Designing a minibinder against a stress-response A/B barrel protein

The target was a stress-response A/B barrel domain-containing protein from Hyphomicrobiales, possibly just one domain of it.

Target sequence: MIQHCVFLRFKAAVQEAEKQAIYAAIADLKDVVPGMLEVKAGANVSPEGLASGYNDGFIVTFEDEMVRDYYLKHPKHVEVGERIVGATDGGLAGILVFDLAH

Starting binder sequence: SNAGGNATPAERAMRAQYIREKADLIRRLERALEVDPGRKAYQFFLSEVRAMRARQVEIQRRNQ

Every structure and every judgment of binding here came from computation, not from measurement.

Trial 1 changed binder alanine 32 to leucine and arginine 39 to tyrosine, and ranked far lower than the starting design, which served as the baseline. Ala32, on the first helix, had only grazed target Met66, while Arg39, in the loop between the helices, had formed a salt bridge with target Asp64. The variant could not be placed reliably on the target. Tyrosine has no positive charge to offer an aspartate, but the larger leucine may also have contributed.

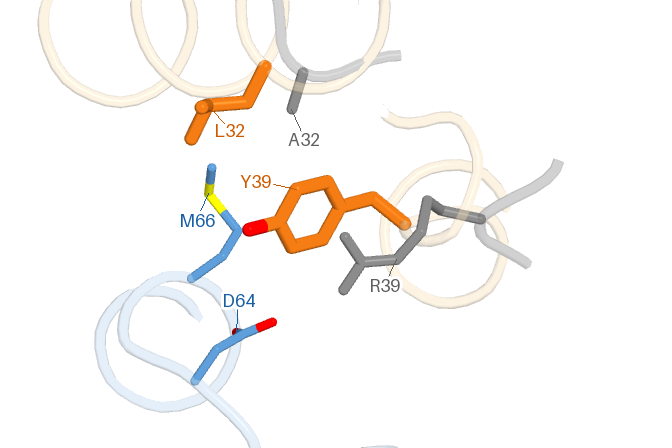
Arginine 39 to tyrosine and alanine 32 to leucine, overlaid on the earlier pose, with old side chains gray, new ones orange, and target Asp64 and Met66 blue. Here and below, any dashes link polar atoms that lie close in one sampled model; a bond that most other predictions lack is treated as absent in the text.

Trial 2 changed binder valine 49 to glutamine, and the ranking fell steeply. Val49, on the second helix, had rested against target Tyr70, and without it no dependable binding arrangement emerged. A longer, polar side chain was probably a poor substitute for a compact hydrocarbon beside that ring.

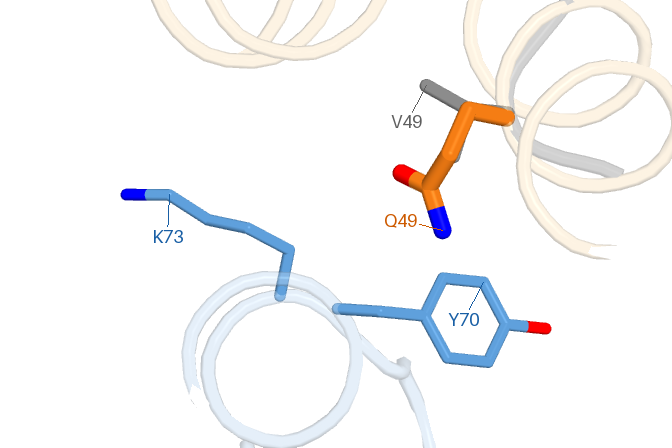
Valine 49 to glutamine, overlaid on the earlier pose near target Tyr70 and Lys73.

Trial 3 changed binder phenylalanine 44 to tryptophan and phenylalanine 45 to valine. It ranked far lower. Both rings had lain against target Pro34, and Phe45 had also reached target Val67 and Tyr70. The variant's position was uncertain. Enlarging one side chain while shrinking its neighbor may have spoiled the fit to this hydrophobic patch.

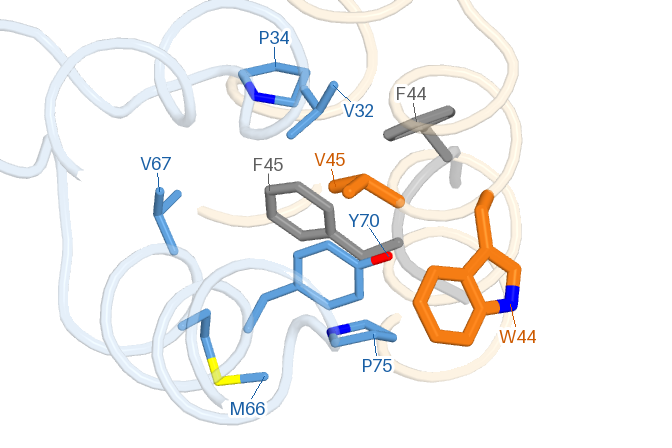
Phenylalanine 44 to tryptophan and phenylalanine 45 to valine, with target Pro34, Val67 and Tyr70.

In trial 4, binder tyrosine 42 to glutamate and phenylalanine 45 to leucine gave a much lower rank. Tyr42, on the second helix, had hydrogen-bonded to target Asp64 and pressed against both it and Met66. No trustworthy complex was predicted. Glutamate would put a negative charge near the aspartate, and leucine lacks a broad, flat face, so either edit could have been responsible.

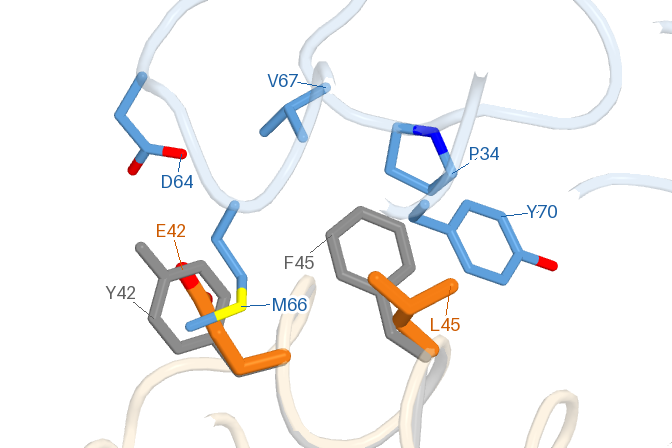
Tyrosine 42 to glutamate and phenylalanine 45 to leucine, overlaid on the earlier pose near target Pro34, Asp64, Met66 and Tyr70.

Trial 5 changed binder phenylalanine 44 to glycine and ranked well below the baseline. The edit removed a ring that had covered target Pro34, and the binder had no convincing placement afterward. Aromatic rings stack well on proline, and glycine tends to loosen helices, so the cost may have involved both contact and shape.

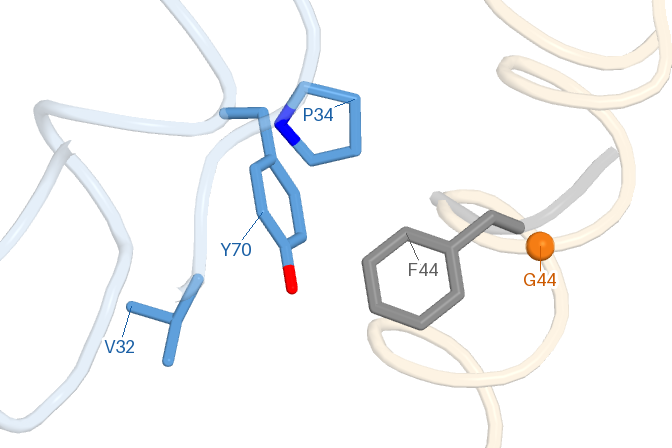
Phenylalanine 44 to glycine, overlaid on the earlier pose near target Val32, Pro34 and Tyr70.

Trial 6 combined binder leucine 25 to alanine with phenylalanine 45 to tryptophan, and ranked far lower. Leu25, on the first helix, had nestled against target Asp69 and Lys73. The variant yielded no reliable complex. Alanine may have left a gap there, or tryptophan may have crowded the space among target Pro34, Val67 and Tyr70.

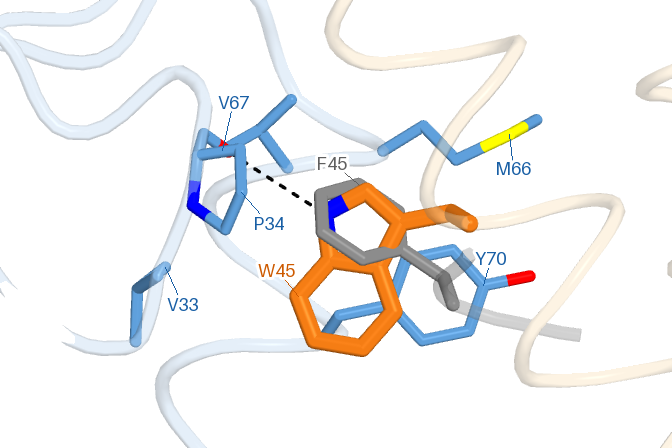
Phenylalanine 45 to tryptophan, with target Pro34, Met66, Val67 and Tyr70.

Trial 7 changed binder alanine 41 to lysine and alanine 51 to glycine, both on the second helix, and ranked higher. Ala41 had hardly reached target Pro34, whereas Lys41 lay along Pro34 and Gly35 and formed a salt bridge with target Glu63. Lysine suits such a site because its hydrocarbon stem can cover a loop while its tip meets an acid. Position 51 had no consistent contact either way, so lysine was the likelier cause, though it was not tested alone. Binder Leu25 lost its contact with target Lys73. Both edits entered the baseline.

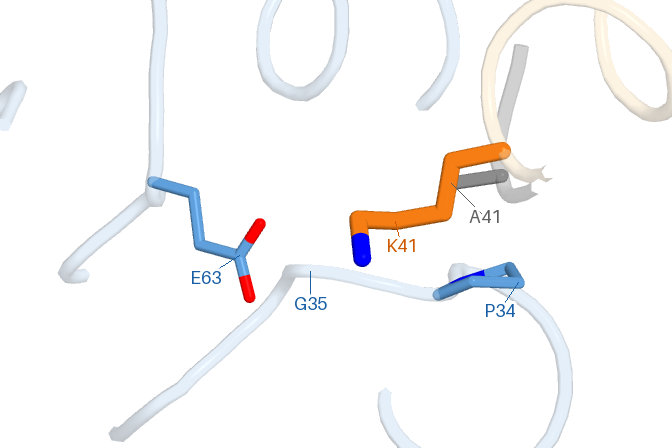
Alanine 41 to lysine, with target Pro34, Gly35 and Glu63.

Trial 8, binder glutamate 21 to aspartate and arginine 39 to alanine, ranked much lower than the new baseline. On the first helix, Asp21 kept the packing and salt bridge with target Lys73, but Ala39 lost the bridge to target Asp64. Binder Lys41 left target Gly35 for contacts with Asp64 and Val67, and binder Tyr18 reached target Val78. Losing arginine was the more evident defect, and the new contacts apparently did not compensate.

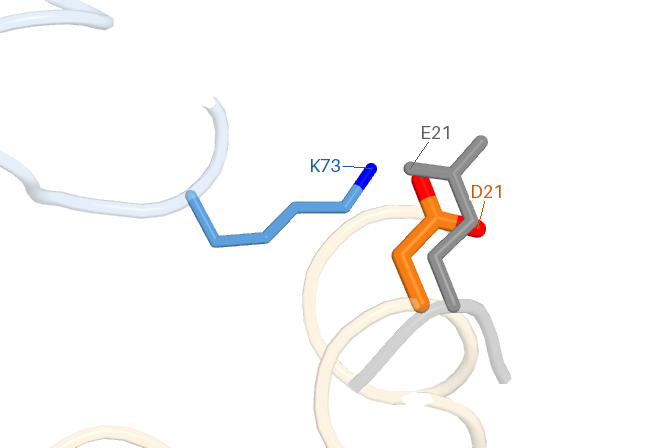
Glutamate 21 to aspartate, with target Lys73.

Trial 9 changed binder glutamate 21 to aspartate and arginine 28 to tyrosine. Its rank was far lower. Arg28, on the first helix, had leaned on target Met66 and formed a salt bridge with Asp69, and the variant could not be positioned with confidence. Since Asp21 had still reached target Lys73 in trial 8, the missing positive charge was the stronger suspect.

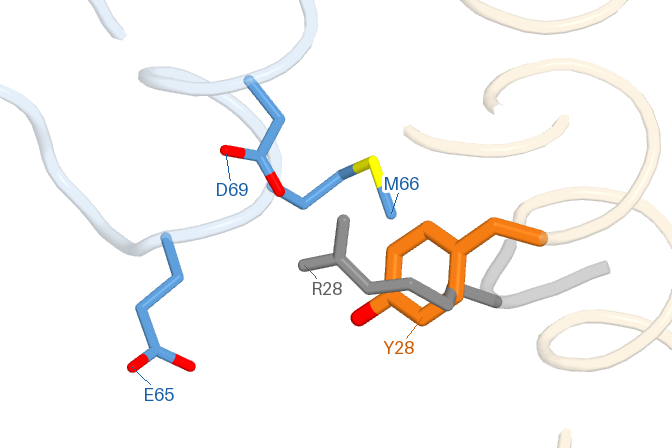
Arginine 28 to tyrosine, with target Glu65, Met66 and Asp69.

With binder leucine 29 to methionine and phenylalanine 44 to tyrosine, trial 10 ranked far lower. Met29, on the first helix, kept leucine's contact with target Met66 and added Tyr70. Tyr44 kept target Pro34 but lost the contact with Tyr70 that Phe44 made in this baseline. Binder Tyr18 gained packing and a backbone hydrogen bond with target Lys73. Around target Asp64, however, binder Lys41 replaced Arg39 in the salt bridge, leaving target Gly35, and binder Tyr42 lost its packing. Two conservative edits thus seemed to disturb a neighboring network.

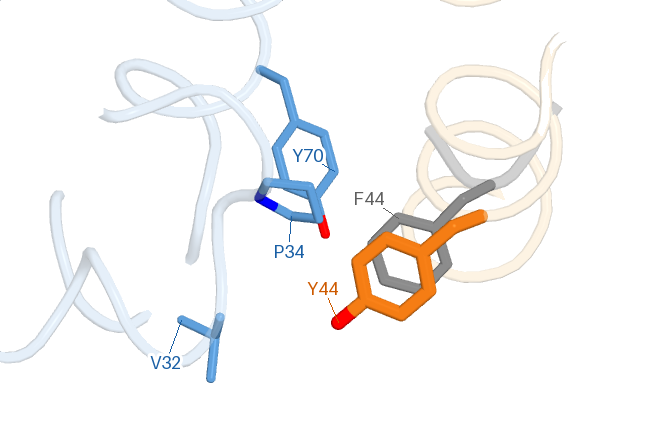
Phenylalanine 44 to tyrosine, with target Val32, Pro34 and Tyr70.

Trial 11 changed binder methionine 52 to tryptophan and isoleucine 59 to valine, and the ranking rose. On the second helix, Met52 had met target Tyr70, His74 and Pro75. Trp52 kept all of these and added Lys73, which binder Leu25 also regained. Position 59 made no lasting contact before or after. The broad indole ring plausibly covered this ring-rich surface more fully, although its effect was not isolated. Both edits were carried forward.

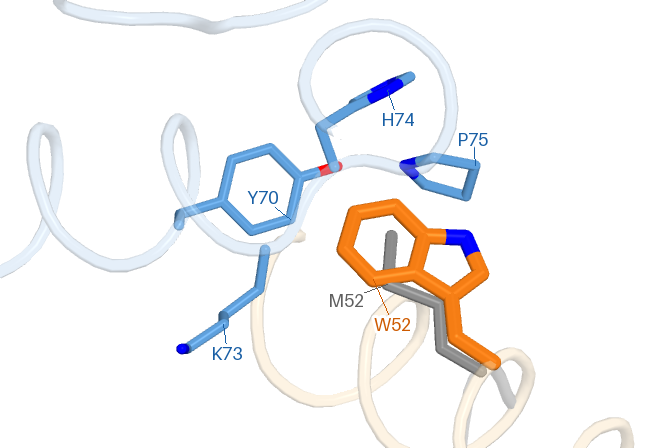
Methionine 52 to tryptophan, with target Tyr70, Lys73, His74 and Pro75.

Trial 12 changed binder leucine 25 to isoleucine and ranked far below this baseline. Ile25 stayed against target Asp69 but exchanged Lys73 for Tyr70. Binder Glu21 also lost its packing on target Lys73, while binder Lys22 gained packing and a backbone hydrogen bond there. The two isomers differ in where they branch, which suggested that this position depended on leucine's shape as well as its hydrophobicity.

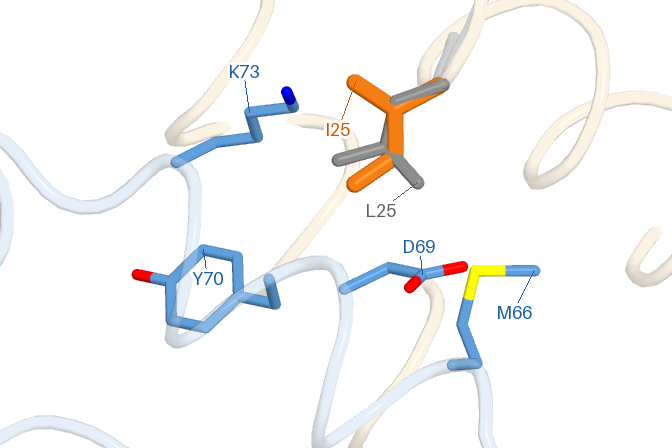
Leucine 25 to isoleucine, with target Asp69, Tyr70 and Lys73.

Trial 13 paired binder alanine 32 to tryptophan with tyrosine 42 to methionine, for a much lower rank. The prediction gave no credible arrangement of the two proteins. Methionine lacks the hydroxyl that tyrosine had offered target Asp64, and tryptophan may have been too bulky beside target Met66. As in trial 1, enlargement at position 32 could not be judged separately.

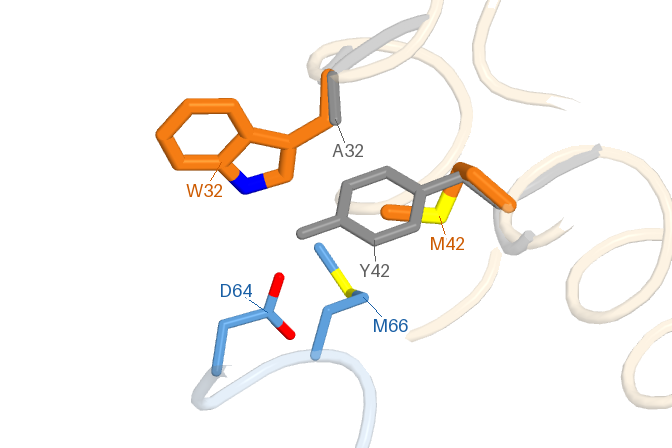
Tyrosine 42 to methionine and alanine 32 to tryptophan, overlaid on the earlier pose near target Asp64 and Met66.

Trial 14 changed binder leucine 25 to valine and phenylalanine 45 to tyrosine, and ranked far lower. Val25 held target Lys73 but lost Asp69. Tyr45 kept the baseline's contacts with target Pro34, Met66, Val67 and Tyr70 and added a hydrogen bond to the Pro34 backbone, while binder Lys41 lost target Gly35. Valine's shorter reach may have mattered, as may the cost of burying a hydroxyl.

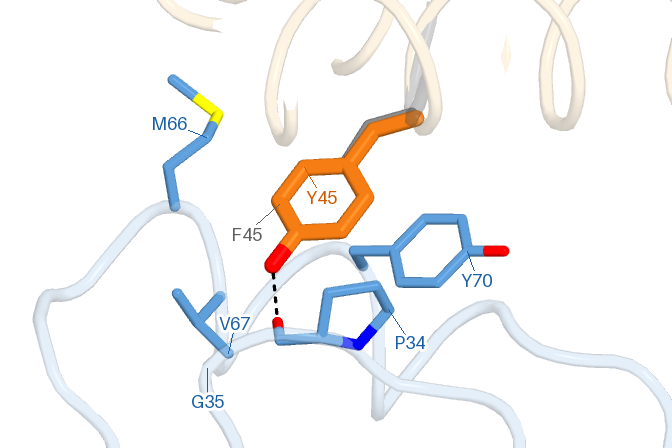
Phenylalanine 45 to tyrosine, with target Pro34, Gly35, Met66, Val67 and Tyr70.

In trial 15, binder tyrosine 42 to valine and glutamate 48 to tryptophan sent the ranking far lower. The binder adopted a different pose. Val42 had no stable contact, giving up target Asp64 and Met66. Trp48, on the second helix, spread over target Asp69, Tyr70 and Lys73, where glutamate had met only Tyr70. The wider contact apparently did not repay the lost anchor, and may itself have encouraged the shift.

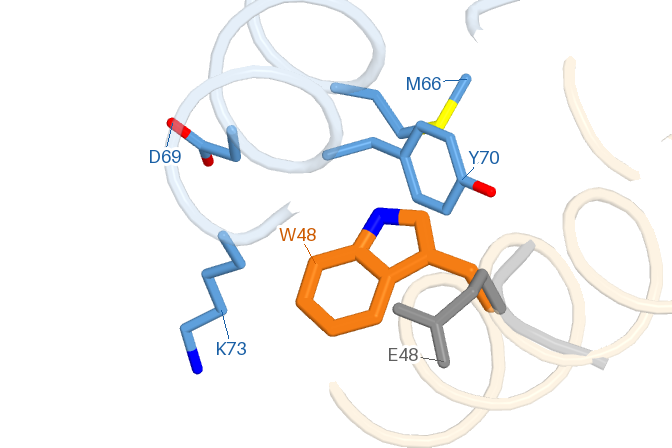
Glutamate 48 to tryptophan, with the old binder overlaid on the new pose near target Asp69, Tyr70 and Lys73.

Trial 16 changed binder glutamate 21 to tyrosine and arginine 28 to asparagine. It ranked much lower. Tyr21 hydrogen-bonded to target Asp69 and lay against Leu72 and Lys73, Asn28 still touched target Met66, and binder Tyr18 gained packing and a backbone hydrogen bond with target Lys73. Yet the salt bridges to Lys73 and Asp69 were both gone. Neutral contacts seemed unable to replace complementary charges along this target helix.

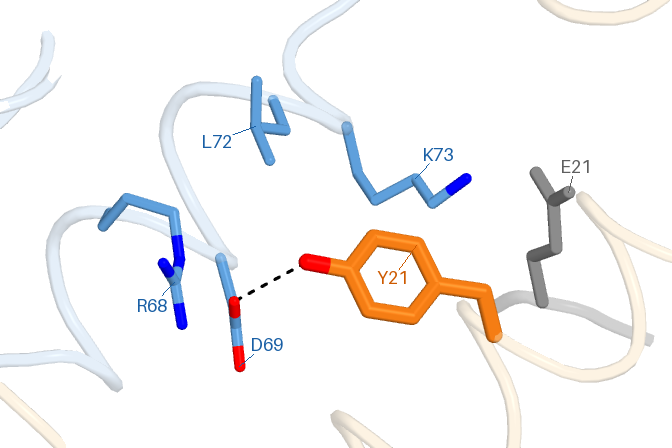
Glutamate 21 to tyrosine, with target Asp69, Leu72 and Lys73.

Trial 17, binder glutamate 21 to aspartate and phenylalanine 45 to tyrosine, ranked far lower. Asp21 retained the salt bridge to target Lys73 but lost its packing there, while binder Lys22 gained some. Tyr45 again preserved the ring's contacts and hydrogen-bonded to the backbone of target Pro34. These small differences did not explain so large a drop, though the result fitted a cost for the shorter acid, the added hydroxyl or both.

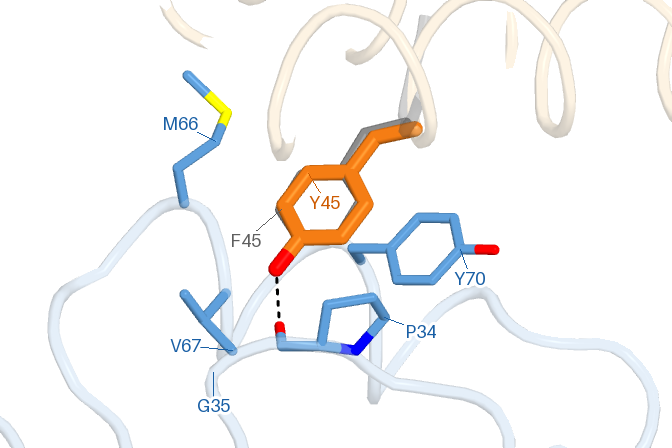
Phenylalanine 45 to tyrosine, with target Pro34, Met66, Val67 and Tyr70.

Trial 18 changed binder lysine 22 to leucine and ranked higher. Lys22, on the first helix, had only brushed target Lys73, whereas Leu22 settled against it. Binder Tyr18 also gained a hydrogen bond to the backbone of target Lys73 and a contact with Val78. Leucine probably helped by removing a like charge and offering a nonpolar surface to the target lysine's stem. Tyr18 had made similar contacts in lower-ranked variants, so those alone seemed insufficient. The edit was kept.

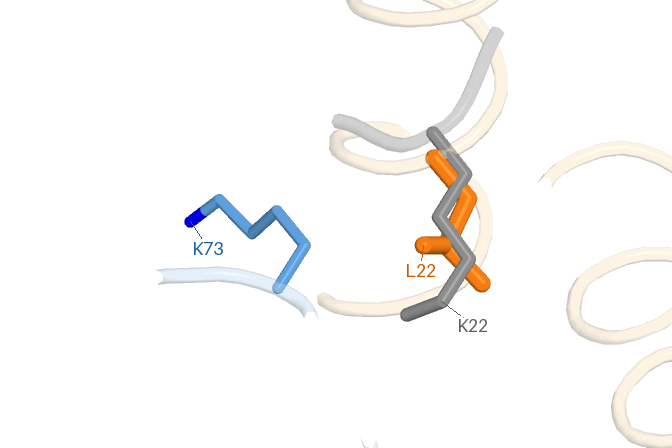
Lysine 22 to leucine, with target Lys73.

This design was the best overall. It carried Leu22, Lys41, Gly51, Trp52 and Val59, had a confidently predicted interface, and ranked far higher than the start.

Final binder sequence: SNAGGNATPAERAMRAQYIRELADLIRRLERALEVDPGRKKYQFFLSEVRGWRARQVEVQRRNQ

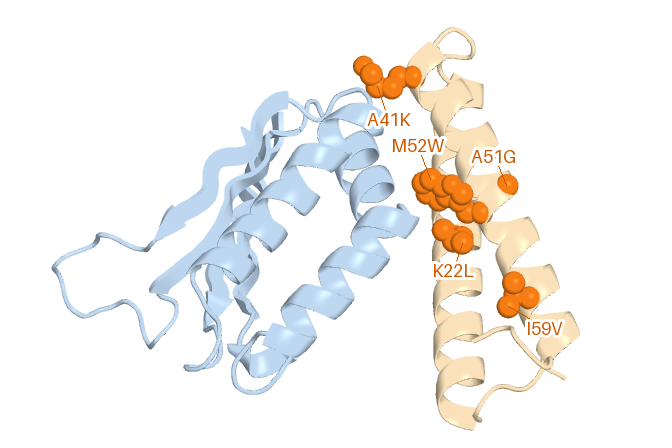
The whole final complex, with the target pale blue, the binder pale orange, and side chains that differ from the start as orange spheres.

The predictions favored a binder with a closely fitted hydrophobic center. Binder Phe44 and Phe45 covered target Pro34, with Phe45 extending to Met66, Val67 and Tyr70. Binder Leu29 met target Met66, while Val49 and Glu48 met target Tyr70. A large aromatic at binder position 52 suited the target surface from Tyr70 to Pro75. Target Lys73 was best served by leucines at binder positions 22 and 25, with Tyr18 bonding to its backbone.

Around that center, the predictions favored matched charges: binder Glu21 for target Lys73, Arg28 for Asp69, Arg39 for Asp64 and Lys41 for Glu63, with binder Tyr42 also hydrogen-bonding to Asp64. They disfavored variants that removed these partners, replaced either phenylalanine, reshaped Leu25 or put glutamine at position 49, although only the isoleucine 25, glycine 44 and glutamine 49 edits were tested alone. Predicted gains came with edits that extended contact at the edges of the interface and left its center and salt bridges intact.